The target was a nucleotidyltransferase.

Target sequence: MKRSFEDYLNDIMEAITAIEAFTMGMTKENFISDLKTVYATRKALEIIGEAAKKIPASFKNKHKEVPWKEIAGMRDVLVHEYFGVDLDVVWKTVQQDIPVLKSLFLRLLNNFKAE

Starting nanobody (VHH), numbered sequentially along the chain: EVQLVESGGGLVQPGGSLRLSCAASGFTFKNYGMSWVRQAPGKGLEWIGRILGAVLRKYNPSLKSLVTISRDNSKNTLYLQMNSLRAEDTATYYCARGPLKGGDTPEEILASLDYWGQGTTVTVSS

Computed backbone of the complex, before any changes:
Amino acid sequence: MKRSFEDYLNDIMEAITAIEAFTMGMTKENFISDLKTVYATRKALEIIGEAAKKIPASFKNKHKEVPWKEIAGMRDVLVHEYFGVDLDVVWKTVQQDIPVLKSLFLRLLNNFKAE
Amino acid sequence: EVQLVESGGGLVQPGGSLRLSCAASGFTFKNYGMSWVRQAPGKGLEWIGRILGAVLRKYNPSLKSLVTISRDNSKNTLYLQMNSLRAEDTATYYCARGPLKGGDTPEEILASLDYWGQGTTVTVSS
């Protein structure tokens, strides 16, 4: 089945929502010790980056307010060097980058539907 | 009142490394994008890079391999790590605040910066 780029926008938003649900009410200490949540969160972050790579350049050029290249490279920034360093960065990404992405993609989806 | 105070500048030998810090106050640090900008003596402004969160960051392509920008929202602090410094890296380095959103060109990003620090001077000399 061929996917439209709108499906990739929805995949991104779905992954964002999942990360919020996975980590709701957690402390950093809870997150780091919950291996199922860590794995699920890291996978959802990868999905966001991979879906962003598949969105056409023409659409990205119309929406430069979104940091497309940084989003697509997000997994590379999260690459583990040693135990503990990746988990700190993953936690900070959830706390600091995910809210930014949510705001940006909600606006994109609302504008897309209004056309 | 918004304040941005850079520190960590000084004299460093070619090939050396330096980490600059920027202490932010008077605003909710985590709600803003942050940039580093430099100005060599007698030259124009050169945007170094911008960070929106923990990993959403963008660099000037000519400097990408030489610099790393990071932030610690719990300490309201922005950092610039510089490696393999050369004489041409001699400049005043500024911390600047912008919106939590993207932008592709140095011109667009520079135009979005609303508050600037006083700068810290880095001199790379033998």
């Amino acid at each position: 089945m061929k996917r439209s780029f709108e499906d990739y926008l929805n995949d991104i938003m779905e992954a964002i929502t999942a990360i919020e649900a996975f980590t709701m009410g957690m402390t950093k200490e809870n997150f780091i010790s919950d291996l199922k949540t860590v794995y699920a969160t890291r996978k959802a972050l990868e999905i966001i980056g991979e879906a962003a790579k598949k969105i056409p350049a023409s659409f990205k050029n119309k929406h430069k307010e979104v940091p497309w290249k940084e989003i697509a490279g997000m997994r590379d920034v999260l690459v583990h060097e040693y135990f503990g360093v990746d988990l700190d960065v993953v936690w900070k990404t959830v706390q600091q980058d995910i809210p930014v992405l949510k705001s940006l993609f909600l606006r994109l989806l609302n504008n897309f539907k209004a056309e | 009142e918004v304040q941005l105070v850079e520190s960590g500048g000084g004299l460093v030998q070619p090939g050396g490394s330096l980490r600059l810090s920027c202490a932010a106050s008077g605003f909710t640090f985590k709600n803003y994008g942050m940039s580093w900008v430099r100005q060599a003596p007698g030259k124009g402004l050169e945007w170094i890079g911008r960070i929106l969160g923990a990993v959403l960051r963008k660099y000037n392509p000519s400097l990408k391999s030489l610099v790393t920008i990071s932030r610690d929202n719990s300490k309201n602090t922005l950092y610039l790590q510089m490696n393999s410094l050369r004489a041409e890296d001699t400049a005043t380095y500024y911390c600047a605040r912008g919106p939590l959103k993207g932008g592709d060109t140095p011109e667009e990003i520079l135009a979005s910066l609303d508050y600037w620090g006083q700068g810290t001077t880095v001199t790379v000399s033998s």

All structures and binding outcomes here were predicted by computation, and none was measured.

## Trial 1: G53T

G53T left the nanobody a far weaker predicted binder. In the starting design, G53 in the binder's CDR2 loop made a backbone hydrogen bond to target D97. With threonine there, the binder could not be placed reliably on the target. Glycine fits tight spaces and allows backbone angles that a β-branched residue resists, and either property may have mattered. The change was dropped.

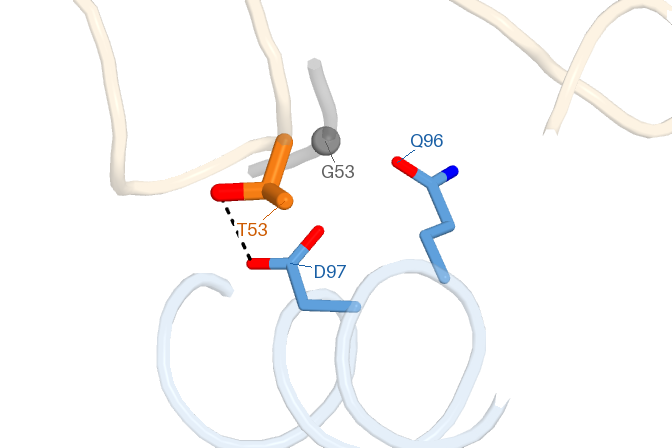
G53T beside target Q96 and D97, with the old residue in gray, the new side chain in orange and target residues in blue. The close-ups each come from a single predicted structure, whose polar contacts are dashed; the description keeps to bonds found in a majority of the models.

## Trial 2: A54G

Once the binder acquired A54G, the complex was predicted to be less stable. A54 in CDR2 had rested against target K92 and made a backbone hydrogen bond to target D97, whereas the variant had no well-defined binding position. Glycine can still form backbone bonds, so the likelier costs were the lost methyl group and a looser loop. Alanine stayed.

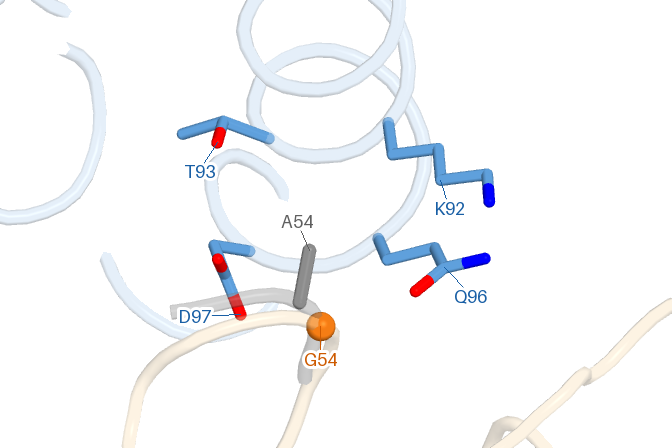
A54G with target K92, T93, Q96 and D97.

## Trial 3: L56V

With L56V, the modelled binder held the target far less firmly. L56 in CDR2 had nestled against target E70, I71, D97 and L101, with a backbone hydrogen bond to D97. No dependable complex emerged for valine. Although also hydrophobic, it is shorter and branches closer to the backbone, so it probably could not fill the space by target I71 and L101. Leucine was retained.

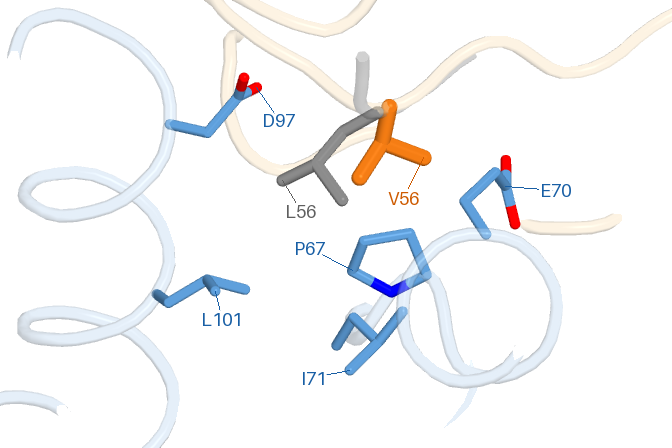
L56V laid onto the parent's pose, with target P67, E70, I71, D97 and L101.

## Trial 4: K58H

Owing to K58H, the predicted complex strengthened. K58 in CDR2 had lain against target E70 but also near the like charge of target K69. Histidine, which is mostly neutral, kept the E70 contact without that pairing, while binder framework residue N73 stopped packing against target Q96. Relief of repulsion may have helped in this particular sequence, though that would not make it a general rule for the position. The variant became the parent sequence.

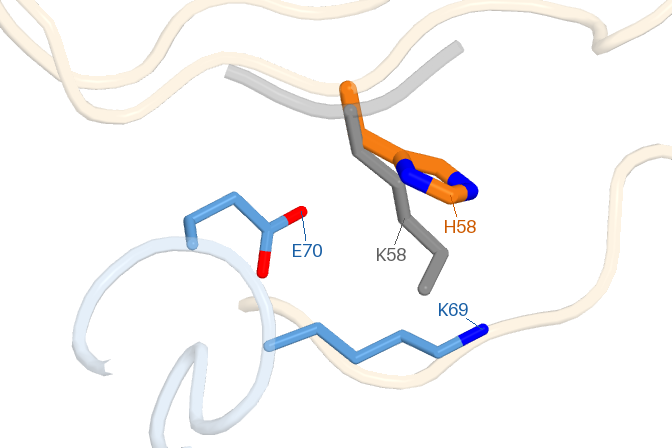
K58H next to target K69 and E70.

## Trial 5: A54F

A54F made the nanobody a weaker binder in the prediction and was discarded. The parent's alanine touched target K92 and formed a backbone hydrogen bond to target D97, but the phenylalanine variant gave no trustworthy arrangement to compare. Since both removing and enlarging the side chain had hurt, the site seemed to suit something about the size of a methyl group.

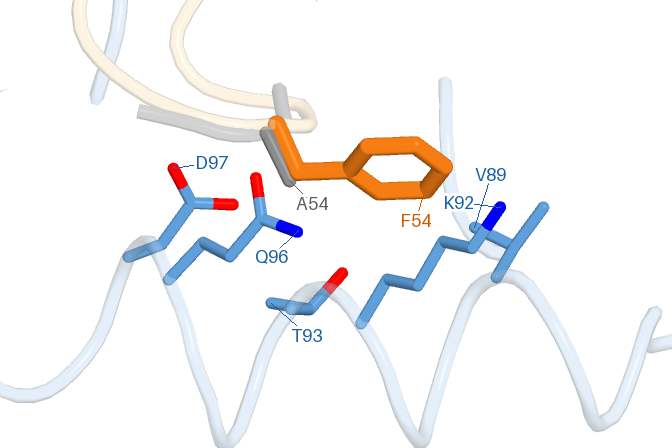
A54F among target V89, K92, T93, Q96 and D97.

## Trial 6: K101R

When the binder took on K101R, the computed complex was less stable. Lysine and arginine at this CDR3 position both lay against target E65, and both offer a positive charge to that acidic residue. The contacts did not explain the difference. The parent sequence kept its lysine.

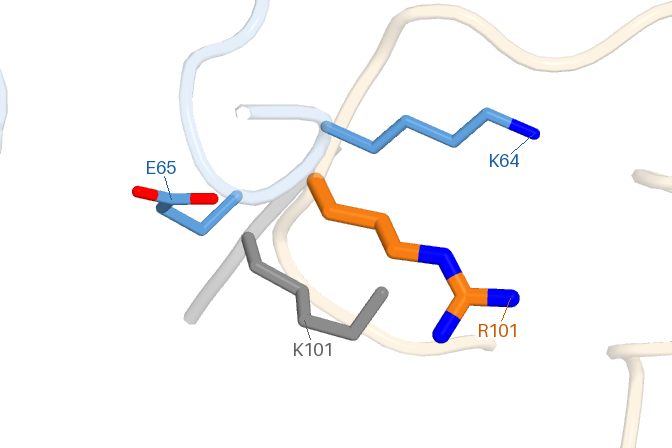
K101R beside target K64 and E65.

## Trial 7: R57I

With R57I, the binder was predicted to hold the target about as firmly as before. R57 in CDR2 only grazed target E70, and isoleucine made similarly faint contact with target K69, E70 and V77. Trading a charged side chain for a hydrophobic one to so little effect suggested that neither contributed much to the interface. The change was not carried forward.

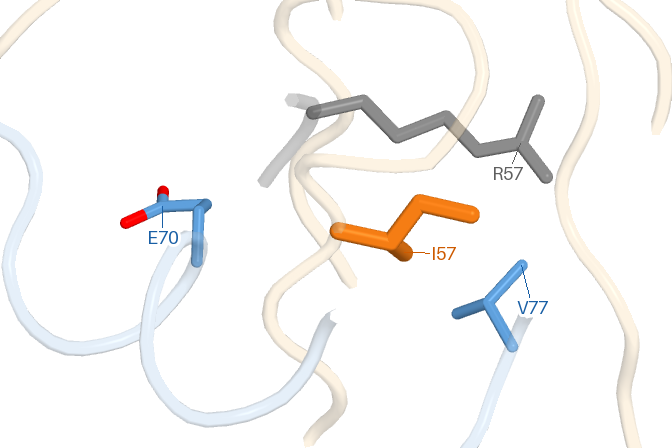
R57I with target E70 and V77.

## Trial 8: H58Y

As a result of H58Y, the modelled complex weakened greatly. Binder H58 had leaned on target E70, and with tyrosine the binder found no clear seat on the target. The longer aromatic side chain may have been hard to accommodate beside target K69 and E70, being neither as compact as histidine nor as flexible as lysine. The parent sequence was unchanged.

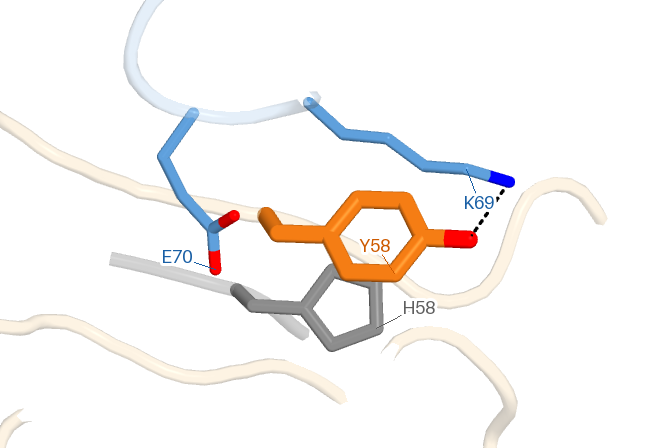
H58Y next to target K69 and E70.

## Trial 9: G102N

G102N left the nanobody with weaker predicted binding. In the parent sequence, G102 in CDR3 lightly brushed target K64, E65, V66 and P67, a stretch that is largely loop. The asparagine variant could not be positioned with any certainty. Glycine's value may have lain in letting the two backbones approach closely, or in shaping the turn of CDR3, and it was kept.

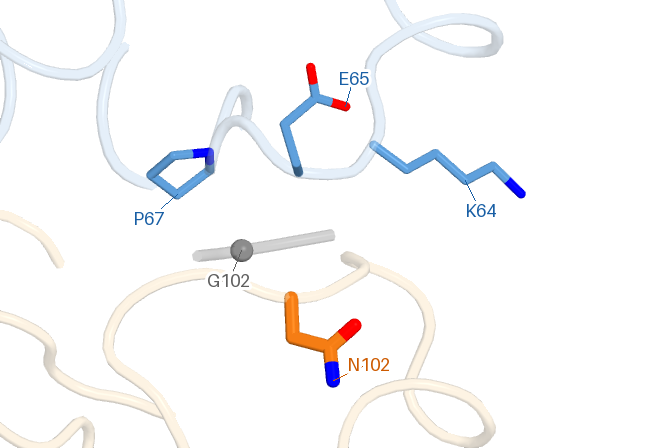
G102N alongside target K64, E65 and P67.

## Trial 10: A54K

With the binder carrying A54K, the complex was expected to be far less stable. Alanine had packed against target K92 and made its backbone hydrogen bond to target D97, while lysine yielded no reliable binding mode. A long, positive side chain here could both crowd the target helix and repel K92, which might explain why it fared so poorly. Alanine again stayed.

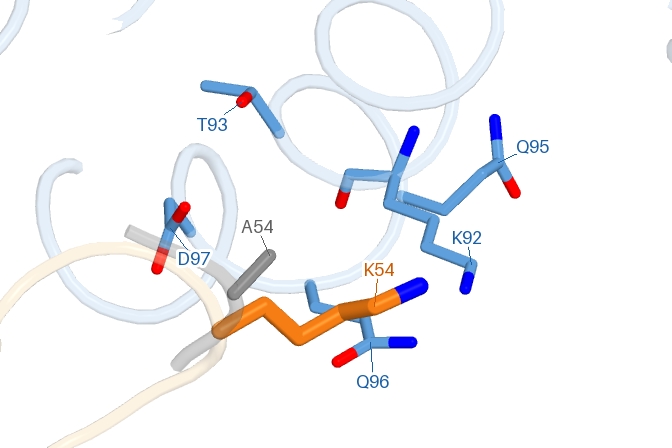
A54K superimposed on the parent's pose, with target K92, T93, Q95, Q96 and D97.

## Trial 11: G102R

With G102R, the binder held the target far less firmly in the model. The light contacts of binder G102 with target K64 through P67 gave way to an uncertain placement of the whole binder. Arginine could in principle pair with target E65, but it is bulky and would also sit near target K64. As with asparagine, the site appeared to need glycine's small size or flexibility, and the change was dropped.

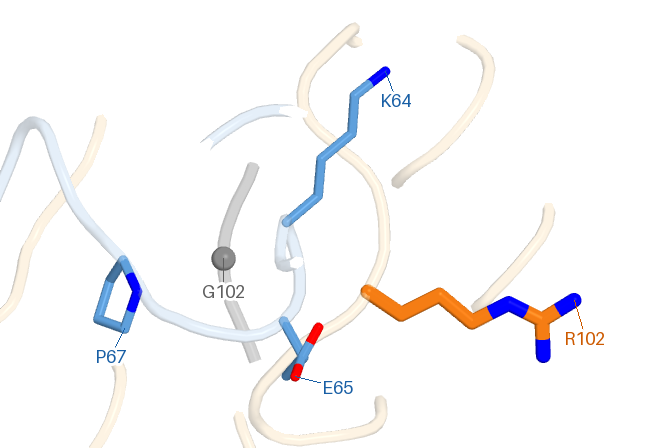
G102R laid onto the parent's pose, with target K64, E65 and P67.

## Trial 12: G53T

Owing to G53T, now made in the parent sequence containing H58, the predicted complex weakened sharply. Here binder G53 only skimmed target Q96 and D97, yet threonine once more left the binding position unresolved. This suggested that the need for glycine came from space or loop shape, more than from the particular hydrogen bond seen in the starting design. Glycine was retained.

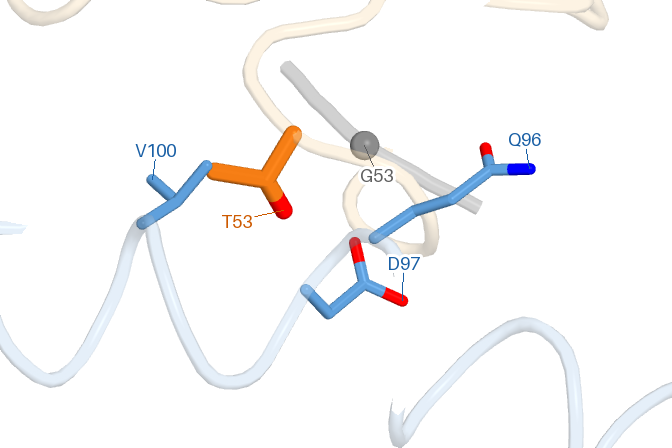
G53T superimposed on the parent's pose, with target Q96, D97 and V100.

## Trial 13: G103Q

G103Q made the nanobody a far stronger predicted binder. Glycine at this CDR3 position had only marginal contact with target K64, and the same was true of glutamine, so the contacts did not account for the gain. One possibility is that replacing a flexible glycine steadied the loop in a shape suited to the target. The variant, carrying K58H/G103Q, became the parent sequence.

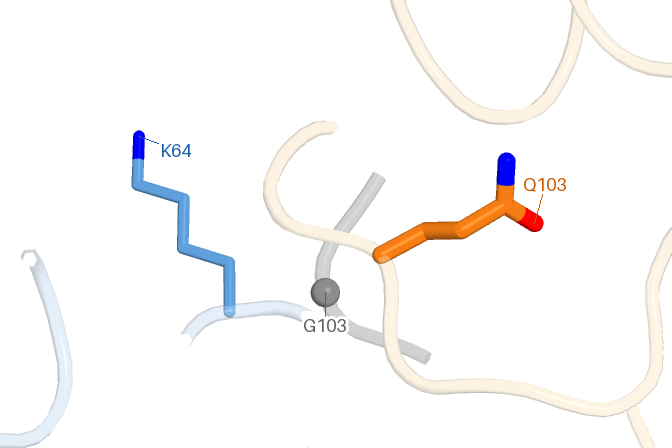
G103Q near target K64.

## Trial 14: H58K

Once the binder acquired H58K, which restored the starting residue, the computed complex was more stable. Histidine had been pressed against target K69 and E70, whereas lysine barely reached E70. Elsewhere, binder G53 and framework R71 gained backbone hydrogen bonds to target Q96, and binder R57 gained one to target E70. Binder L52, A54 and V55 lost their packing against target E70, Q96 and T93, respectively.

The preference was the opposite of that in trial 4, so repulsion from target K69 could not alone decide this position. With Q103 present, lysine may have allowed a slightly different seating that traded packing for hydrogen bonds, although variation between predictions could also have contributed. The change was kept, and the new parent sequence differed from the start only by G103Q.

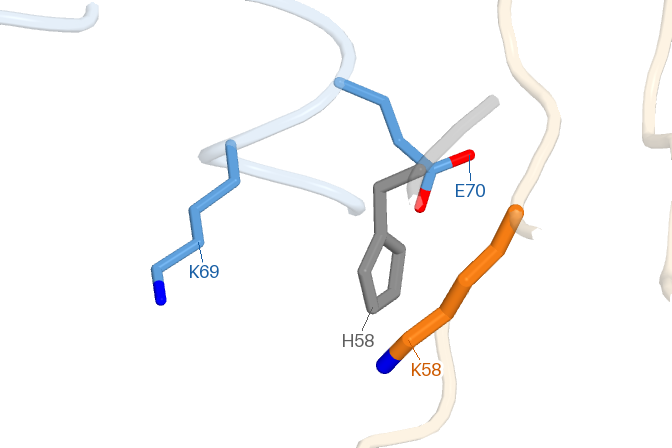
H58K next to target K69 and E70.

## Trial 15: L56N

With L56N, the binder was predicted to grip the target far less firmly. Binder L56 had still been lodged against target E70, I71, D97 and L101, with its backbone hydrogen bond to D97. The asparagine variant had no convincing bound arrangement. A shorter, polar amide would be a poor match for I71 and L101, which offer it no side-chain hydrogen bonds in return for the water it sheds. Leucine stayed.

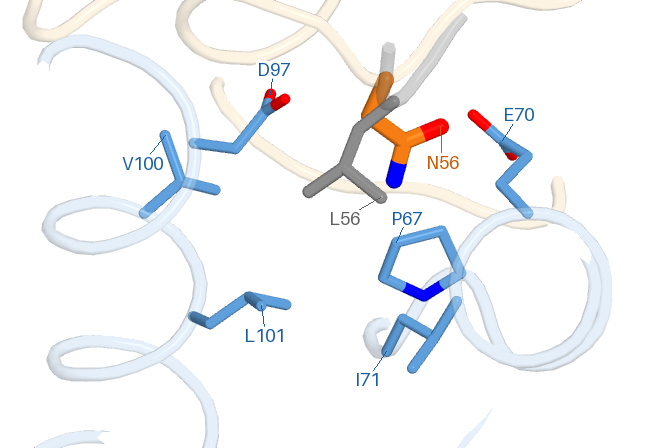
L56N laid onto the parent's pose, with target P67, E70, I71, D97, V100 and L101.

## Trial 16: G102Q

Because of G102Q, the modelled complex weakened greatly. In this parent sequence, the backbone of binder G102 was hydrogen-bonded directly to the backbone of target E65. With glutamine, no reliable complex was obtained, plausibly because a side chain obstructed that close approach. The same substitution had helped one residue along, a reminder that adjacent glycines can have very different roles. The change was discarded.

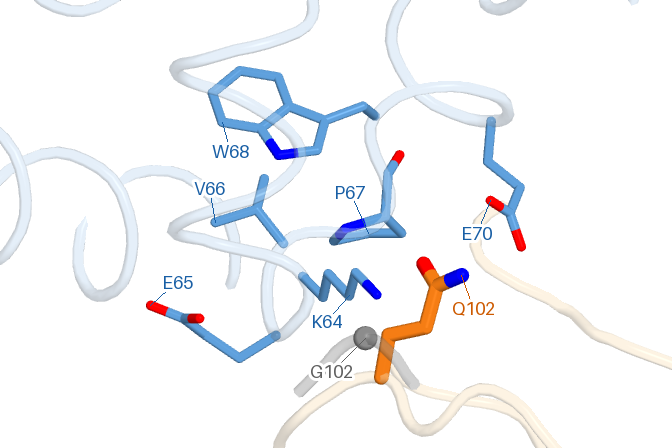
G102Q with target K64, E65, V66, P67, W68 and E70.

## Trial 17: L56H

L56H left the nanobody a far weaker binder by prediction. Leucine's contacts with target E70, I71, D97 and L101 had no dependable counterpart, as the variant's position was uncertain. Histidine has comparable bulk but is flat and polar. Together with valine and asparagine, it suggested that this site needed leucine's reach, shape and hydrophobicity in combination. The parent sequence was kept.

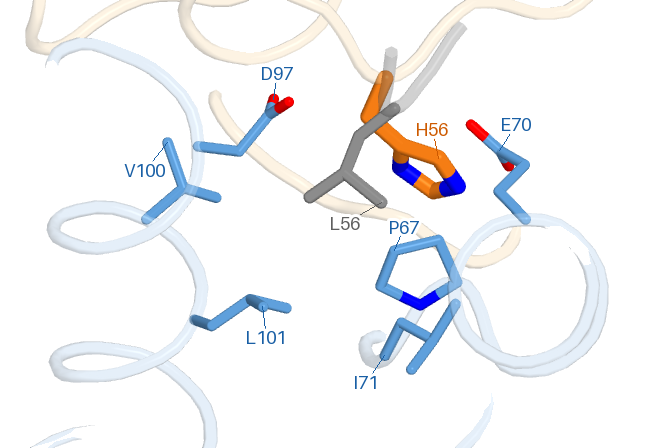
L56H superimposed on the parent's pose, with target P67, E70, I71, D97, V100 and L101.

## Trial 18: G53R

When the binder took on G53R, the complex was predicted to be far less stable. Binder G53 had made a backbone hydrogen bond to target Q96, and the arginine variant could not be seated with confidence. Any attraction to nearby target D97 apparently did not offset the added bulk or lost backbone freedom, in keeping with the results for threonine. The change was not adopted.

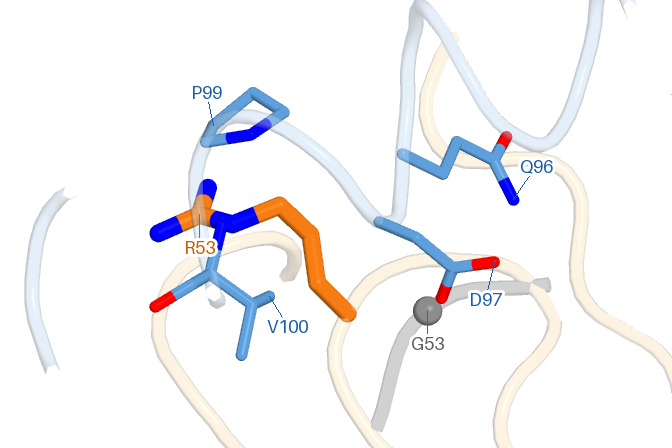
G53R laid onto the parent's pose, with target Q96, D97, P99 and V100.

## Final design

The best design was the parent sequence from trial 14: EVQLVESGGGLVQPGGSLRLSCAASGFTFKNYGMSWVRQAPGKGLEWIGRILGAVLRKYNPSLKSLVTISRDNSKNTLYLQMNSLRAEDTATYYCARGPLKGQDTPEEILASLDYWGQGTTVTVSS

Its predicted binding was far better than that of the starting design, and its interface was modelled with confidence. Because position 58 had returned to lysine, G103Q was the only net change.

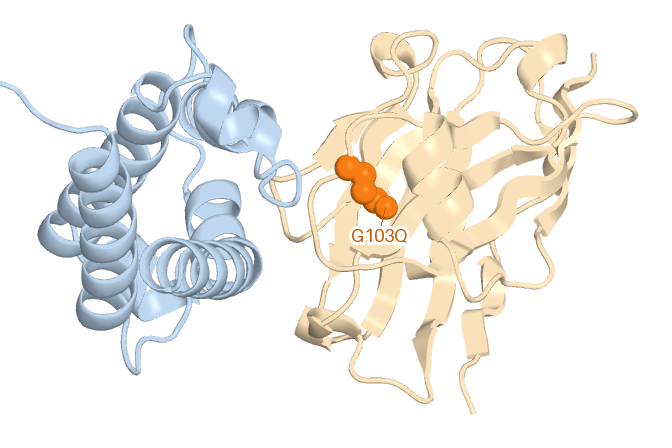
The whole final complex, with the target in pale blue, the binder in pale orange and the side chain introduced by G103Q as orange spheres.

## What the predictions favored

The predictions favored a binder with CDR2 fitted closely against the target's helices. Binder A54, V55 and L56 made backbone hydrogen bonds to target D97, while binder G53, R71 and N73 made them to target Q96. Hydrophobic packing came from binder L52 on target P67, binder V55 on target M74, and binder L56 on target I71 and L101. CDR3 added L100 against target V100, with K101 and the G102 backbone against target E65. Salt bridges joined binder R50, D72 and D104 to target E70, K92 and K64, respectively. Several of these binder residues were never varied, so their importance rested on modelled contacts alone.

Among the binder positions tested, the predictions favored glycine at 53 and 102, a small alanine at 54, leucine at 56, lysine over arginine at 101, and glutamine over glycine at 103. Position 57 accepted arginine or isoleucine. At 58, histidine was preferred alongside G103 and lysine alongside Q103. The changes to avoid were added side chains at 53 or 102, a missing, bulky or positively charged side chain at 54, a shorter or polar residue at 56, and tyrosine at 58.